Interviewer: A tryptophan in a loop near the end of the target's chain stands out at this site. The target is a BON domain-containing protein from Acidobacteriota, possibly just one domain of it.

Target sequence: MSRICRRLSYVFVGLSLALALSAGTWAEQPISPKAQQRLEREVRHELIMLPFYGVFDHLAFQVSGYDVVLTGQVTRPTLRSDAEQVVKRVEGVEQVTNNVEVLPLSPHDDRIRRAVYRAIYSETALQRYALQAVPPIHIIVNGGHVTLEGVVSNAAEMHLANMQAQQVAGVFSVTRSCFKTWYKPLILL

Starting minibinder: MNKVYDLSKLQDLYAVARFAQKYTNMSQEELVDLFEEFFENGNFLTMYQALKEKLGLSESQAKEVLKYIKDNFYDDEEDDEEFKELLKLISQ

The two are predicted to dock like this:
Amino acid sequence: MSRICRRLSYVFVGLSLALALSAGTWAEQPISPKAQQRLEREVRHELIMLPFYGVFDHLAFQVSGYDVVLTGQVTRPTLRSDAEQVVKRVEGVEQVTNNVEVLPLSPHDDRIRRAVYRAIYSETALQRYALQAVPPIHIIVNGGHVTLEGVVSNAAEMHLANMQAQQVAGVFSVTRSCFKTWYKPLILL
Amino acid sequence: MNKVYDLSKLQDLYAVARFAQKYTNMSQEELVDLFEEFFENGNFLTMYQALKEKLGLSESQAKEVLKYIKDNFYDDEEDDEEFKELLKLISQ
Repeated sequence: MSRICRRLSYVFVGLSLALALSAGTWAEQPISPKAQQRLEREVRHELIMLPFYGVFDHLAFQVSGYDVVLTGQVTRPTLRSDAEQVVKRVEGVEQVTNNVEVLPLSPHDDRIRRAVYRAIYSETALQRYALQAVPPIHIIVNGGHVTLEGVVSNAAEMHLANMQAQQVAGVFSVTRSCFKTWYKPLILL
Repeated sequence: MNKVYDLSKLQDLYAVARFAQKYTNMSQEELVDLFEEFFENGNFLTMYQALKEKLGLSESQAKEVLKYIKDNFYDDEEDDEEFKELLKLISQ
């Protein structure tokens, strides 16, 4: 649908608002920008405090009104359930949709996780990242397919990580996902 | 449109915020919001100015925050213009 629908949406919202003033304002449950910012901040805080989030896991969230959608891939079922639980405790959250996937139990994939971790973080140019509690290049492995997720300082580091992961025995593919430098949005403008 | 928040990116913002808390009484969450704004919409010069003007950091304290970012998120051999600006700010 085109951007022109925004003006038509205001007309629909106006008509609904007139009816809502009489009866149903709460049925649309519009969130104020301030309330959404508070929910985003509190959900963010609860998720960052999860104790088992690690380099082999990926979590993301989105706030839509008073509802929260969780996505990602995790190695532990308890991380999936804990993420939902902590978000549900945030004041004002109404619904939590948990689309987080638990990666299959696989000793093969576990060996690949460890080998890819060593291949990436033993490189001199990347070693400083391993000093963080949770290194920034996350390694998601499913059926020998590796996805590298996260943010690094430059494209050369991403290419190096990709090359190191590809050389690990048993790796069928390496895909880069969501790799943007979080410090460079203005350079692209 | 609703923004998607990625925990891997957020971990980096939280690390910078925790370091900056050495020099300011702002909450960790306020600092994460501030640094996210600068990385989304600003540059290192505007960050440096805000560290001094909004957070009240001394020139040396603001440089320590910028140095932390450089040491943990950049390679010394980068030829990026924004990285070169960062180096100039720290060396002044």

How does the binder meet it?

Designer: Its first two helices reach that residue, Trp182, as well as the target helix bearing Arg44, while its opening loop follows a target strand. Every structure and binding effect here is computed, with nothing measured. Each variant is compared with the reference, the best design so far.

Interviewer: What do the binder replacements Leu7→Asp, Val16→Phe, Phe39→Val and Glu78→Tyr do?

Designer: They bring a large predicted loss, with no reliable placement on the target. In the reference, Leu7 nestles against the target's Leu47, Tyr53 and Leu59. A carboxylate probably suits that greasy patch poorly, though any of the four could contribute.

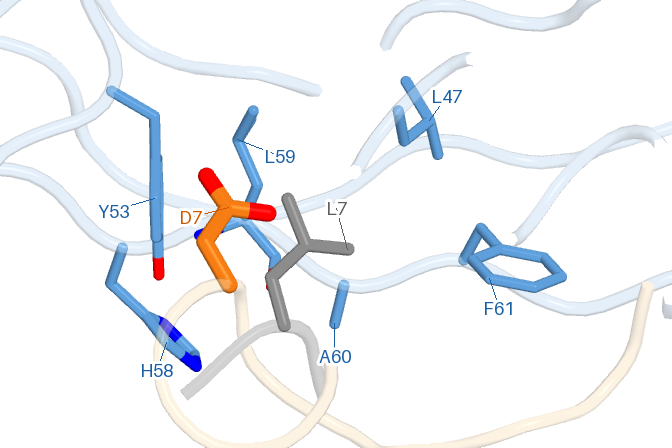
Leu7→Asp overlaid on the reference near the target's Leu47, Tyr53 and Leu59, with old side chains gray, new ones orange and target residues blue. Only one of the repeated predictions is pictured each time, with dashes for its possible hydrogen bonds; some don't hold up in repeat predictions, and the text doesn't count them.

Interviewer: And Asp33→Trp alone?

Designer: It is predicted to be very damaging. Asp33 forms salt bridges with the target's Arg41 and Arg44. Tryptophan adds bulk and removes the charge, which likely explains why the binding mode becomes uncertain.

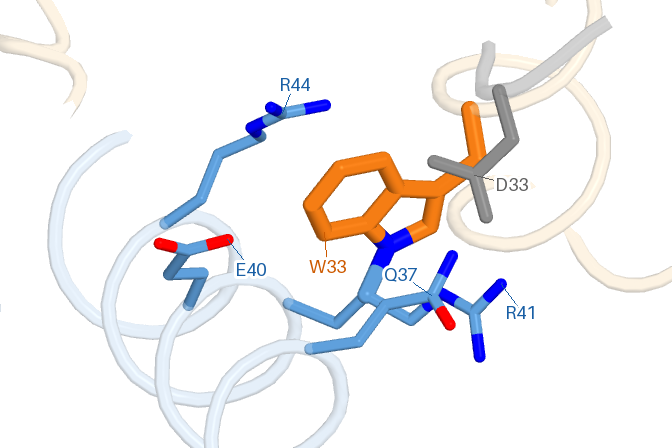
Asp33→Trp beside the target's Arg41 and Arg44.

Interviewer: What about Leu7→His, Ser8→Pro and Lys9→Arg?

Designer: Together they are predicted to weaken binding greatly, leaving no credible complex. Histidine is more polar than Leu7, and proline cannot reproduce Ser8's side-chain hydrogen bonds to the target's Tyr53 and His138. Their effects cannot be separated from the arginine's.

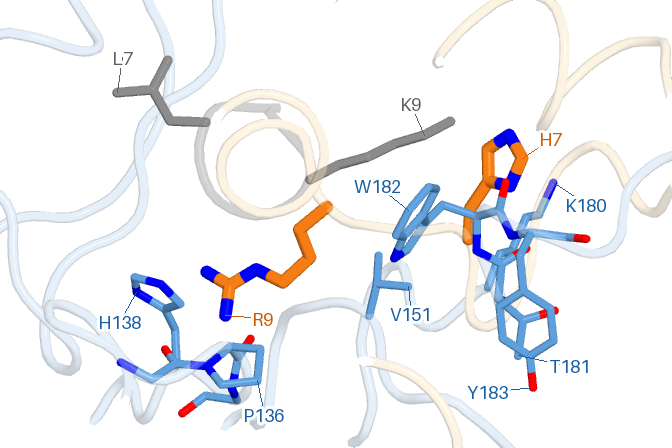
Lys9→Arg and Leu7→His overlaid on the reference, with the target's His138, Val151 and Trp182.

Interviewer: How do Asn41→Glu and Lys54→Glu fare?

Designer: They give a predicted gain and become the reference. Neither position holds a steady target contact before or after. The binder shifts, and its Phe39 leaves the target's Tyr183, but the contacts don't explain the improvement.

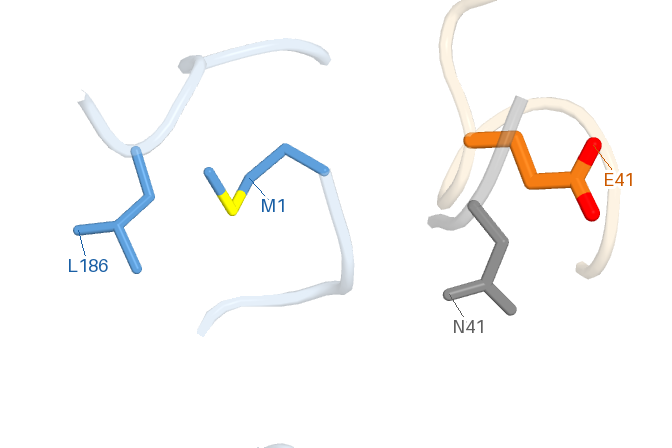
Asn41→Glu with the target's Met1 and Leu186.

Interviewer: And Met1→Gly, Ser8→Ala and Tyr74→Pro?

Designer: That variant is predicted to be harmful. Tyr74 rests against the target's Trp182 and Tyr183, whereas proline only grazes its Ser153. The binder moves, and its Lys9 leaves the target's Val151. The lost packing may outweigh new interactions, including Ala8's backbone hydrogen bond to the target's Tyr53.

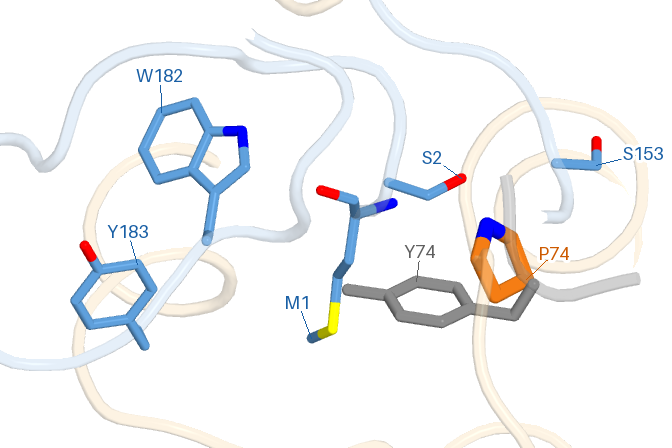
Tyr74→Pro near the target's Ser153, Trp182 and Tyr183.

Interviewer: What happens with Gln11→His?

Designer: It is predicted to strengthen binding, so it joins the reference. Both side chains touch the target's Ile48, Tyr53 and Val134, but a flat ring may fit those surfaces better. Elsewhere, the binder's Tyr14 gains packing against the target's Arg44, and the backbone of binder Asp71 hydrogen-bonds to the target's Arg128.

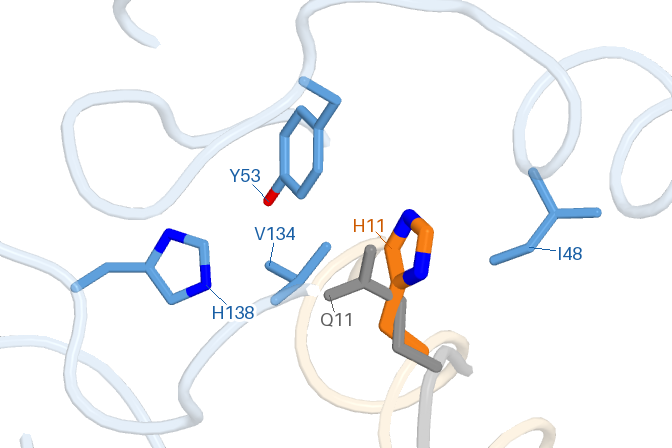
Gln11→His among the target's Ile48, Tyr53 and Val134.

Interviewer: Take Leu13→Ile, Glu40→His, Phe73→Trp and Glu78→Gln.

Designer: The predicted loss is severe, and the binder's position becomes doubtful. Leu13 and Phe73 both lean on the target's Trp182, and binder Glu40 on its Tyr183. Reshaping those contacts together may spoil the fit.

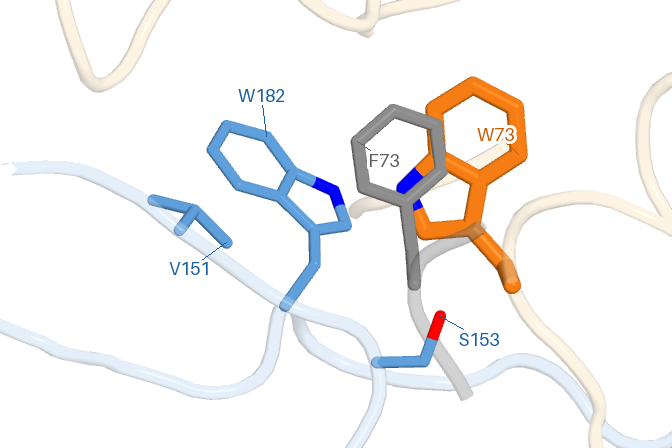
Phe73→Trp near the target's Val151, Ser153 and Trp182.

Interviewer: What of Tyr5→Leu, Asp6→Tyr and Glu40→Ile?

Designer: These are predicted to be highly damaging, with no dependable arrangement. Tyr5 hydrogen-bonds to the target's own Glu40 and lies against its Phe61, with which it also pairs backbones. Leucine lacks both ring and hydroxyl, a plausible cause, though not an isolated one.

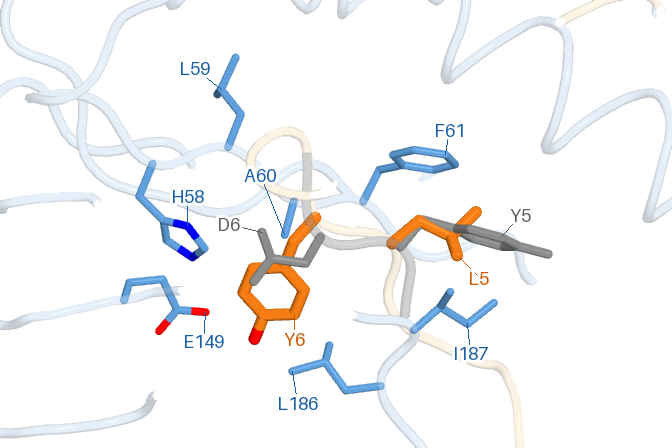
Tyr5→Leu and Asp6→Tyr along the target's His58, Leu59 and Phe61.

Interviewer: And Phe35→Glu, Glu40→Tyr and Asp76→Tyr?

Designer: Binding is predicted to weaken sharply, and no convincing complex emerges. Phe35 has no steady target contact, so a charge there might disturb the binder's fold. Replacing binder Glu40, which touches the target's Tyr183, could also matter.

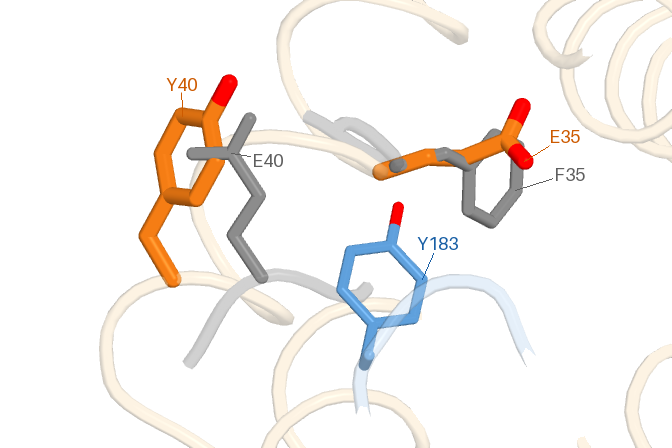
Glu40→Tyr and Phe35→Glu overlaid on the reference, with the target's Tyr183.

Interviewer: How about Asn2→Gly, Ser8→Ala and Lys63→Val?

Designer: They are predicted to be harmless, with no real gain, so the reference stays. Ala8 gives up serine's side-chain hydrogen bonds but keeps the backbone bond to the target's Tyr53. Gly2 adds a backbone bond to the target's Val63, so gains and losses may cancel.

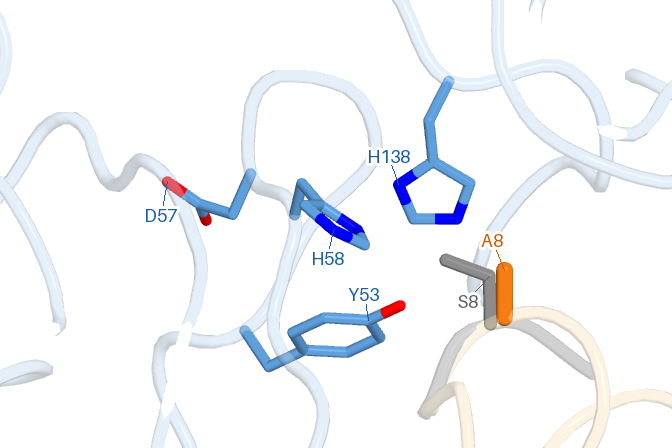
Ser8→Ala beside the target's Tyr53 and His138.

Interviewer: What comes of Phe35→Lys, Asp75→Glu, Asp76→Thr and Asp79→Trp?

Designer: A large predicted loss, without a trustworthy binding mode. Asp79 forms a salt bridge with the target's Lys184, which tryptophan cannot do, and Asp75's backbone bonds to the target's Ser153 and Asn154. Charge at position 35 is again a possible culprit.

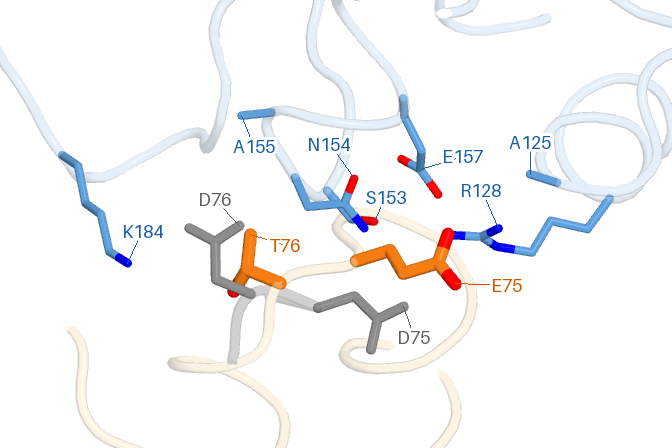
Asp75→Glu and Asp76→Thr overlaid on the reference near the target's Ser153, Asn154 and Lys184.

Interviewer: And Val4→Ala, Lys9→Arg and Asp12→Asn?

Designer: The combination is predicted to be harmful. Ala4 only brushes the target's Gln62, where valine packs, and Arg9 keeps the target's Trp182 but loses its Val151. Asn12's new contact with Trp182 apparently doesn't compensate.

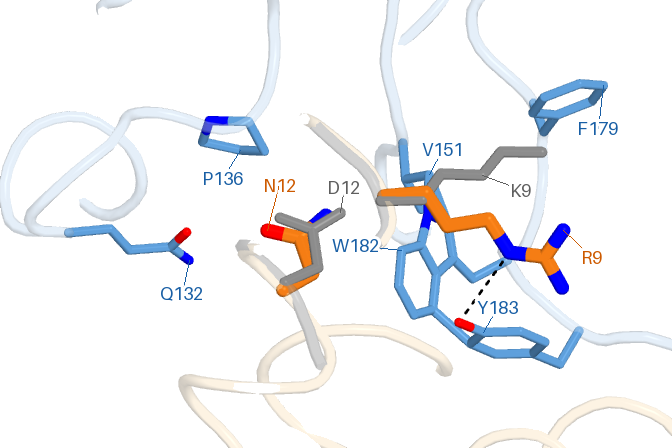
Lys9→Arg and Asp12→Asn near the target's Val151 and Trp182.

Interviewer: What about Phe39→Val with Glu40→His?

Designer: The pair is predicted to be very harmful, leaving the placement unresolved. In this reference Phe39 touches the target's Trp182 and Tyr183, and binder Glu40 also meets Tyr183. Short, branched valine may suit the helix poorly, or the lost glutamate may matter.

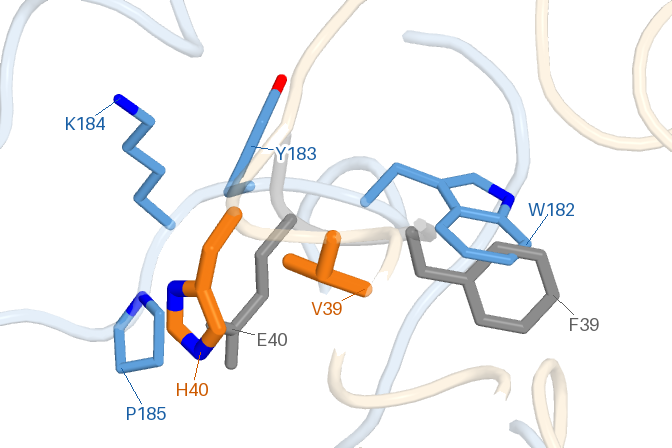
Phe39→Val and Glu40→His beside the target's Trp182 and Tyr183.

Interviewer: And His11→Val with Asp71→Leu?

Designer: A steep predicted loss follows, with no well-defined complex. Valine may be too short to span the target's Ile48, Tyr53 and Val134 as His11 does. Asp71 bonds to the target's Arg128 through its backbone, so leucine's effect is harder to read.

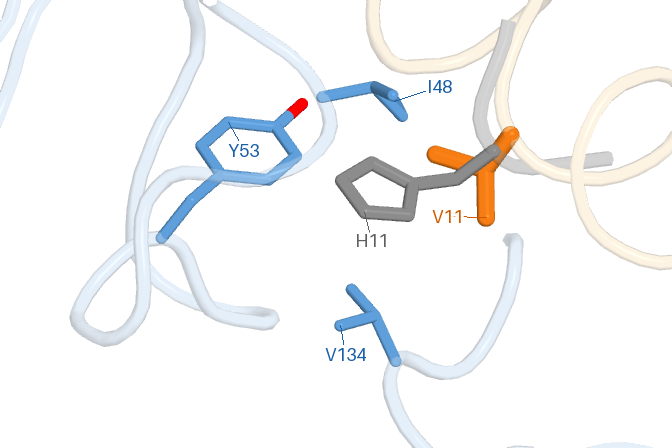
His11→Val among the target's Ile48, Tyr53 and Val134.

Interviewer: How do Asp12→Gln, Glu29→Asp and Phe38→Glu turn out?

Designer: They are predicted to be advantageous and make the new reference. Where Asp12 merely skims the target, the longer Gln12 meets its Pro136 and hydrogen-bonds to its Val151 backbone, which may drive the gain. Asp29 loses the salt bridge to the target's Arg44 but keeps hydrogen bonds to Arg44 and His45. Position 38 makes no steady contact either way.

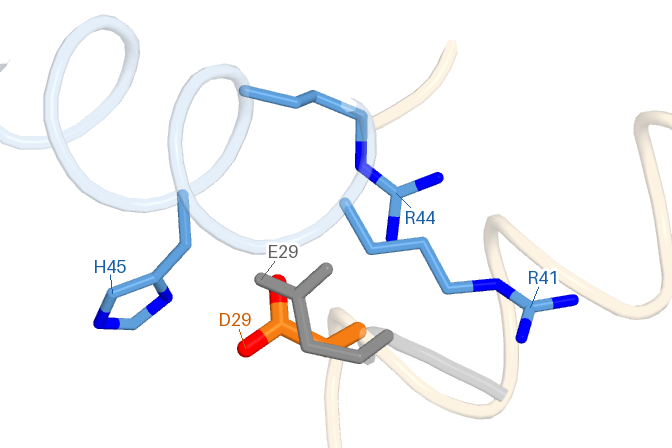
Glu29→Asp beside the target's Arg41, Arg44 and His45.

Interviewer: And Val4→Ile, Ser8→Ala, Lys9→Phe and Phe39→Met?

Designer: This set is predicted to be helpful and is carried forward. Ile4 keeps contact with the target's Gln62, and Ala8 with its Tyr53 and His138. Phe9 and Met39 let go of the target's Trp182, but as the binder shifts, Phe9 and Phe73 both press on its Val151. Gln12 now bonds to the target's Gln132 instead of Val151. Nonpolar cover of Val151 may help, though no replacement earns the credit alone.

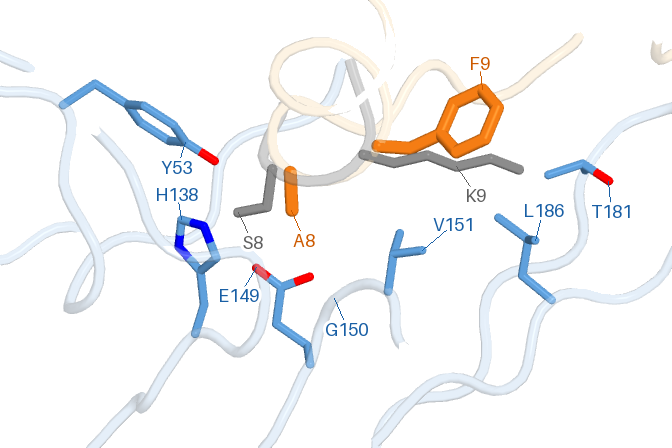
Ser8→Ala and Lys9→Phe near the target's Tyr53, His138 and Val151.

Interviewer: Which design is best overall?

Designer: That last variant, with a large predicted gain over the start and a confidently modelled interface.

Its sequence: MNKIYDLAFLHQLYAVARFAQKYTNMSQDELVDLFEEEMEEGNFLTMYQALKEELGLSESQAKEVLKYIKDNFYDDEEDDEEFKELLKLISQ

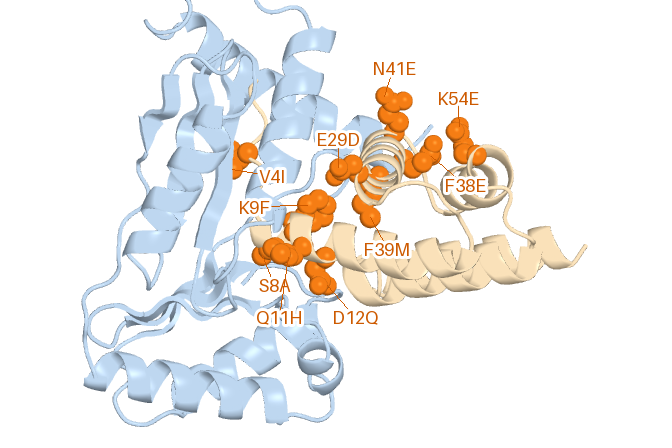
The whole final complex, with the target pale blue, the binder pale orange and side chains differing from the start as orange spheres.

Interviewer: So what does this target want from a binder?

Designer: The predictions favor an acidic binder residue at 33, facing the target's Arg41 and Arg44, and histidine over glutamine at 11, against its Ile48, Tyr53 and Val134. Those two rest on single replacements.

Less directly, they favor keeping binder Tyr5 and nonpolar Leu7 paired with the target's strand, and Asp79 near its Lys184. They also suit a branched nonpolar residue at 4, a small one at 8, glutamine at 12, and aromatics at 9 and 73 over the target's Val151. Close packing on the target's Trp182 appears dispensable.

They argue against tryptophan at 33 and, from combined replacements only, against polar residues at 7, proline at 8 or 74, charge at 35, valine at 11 or 39, and replacing the binder's Glu40.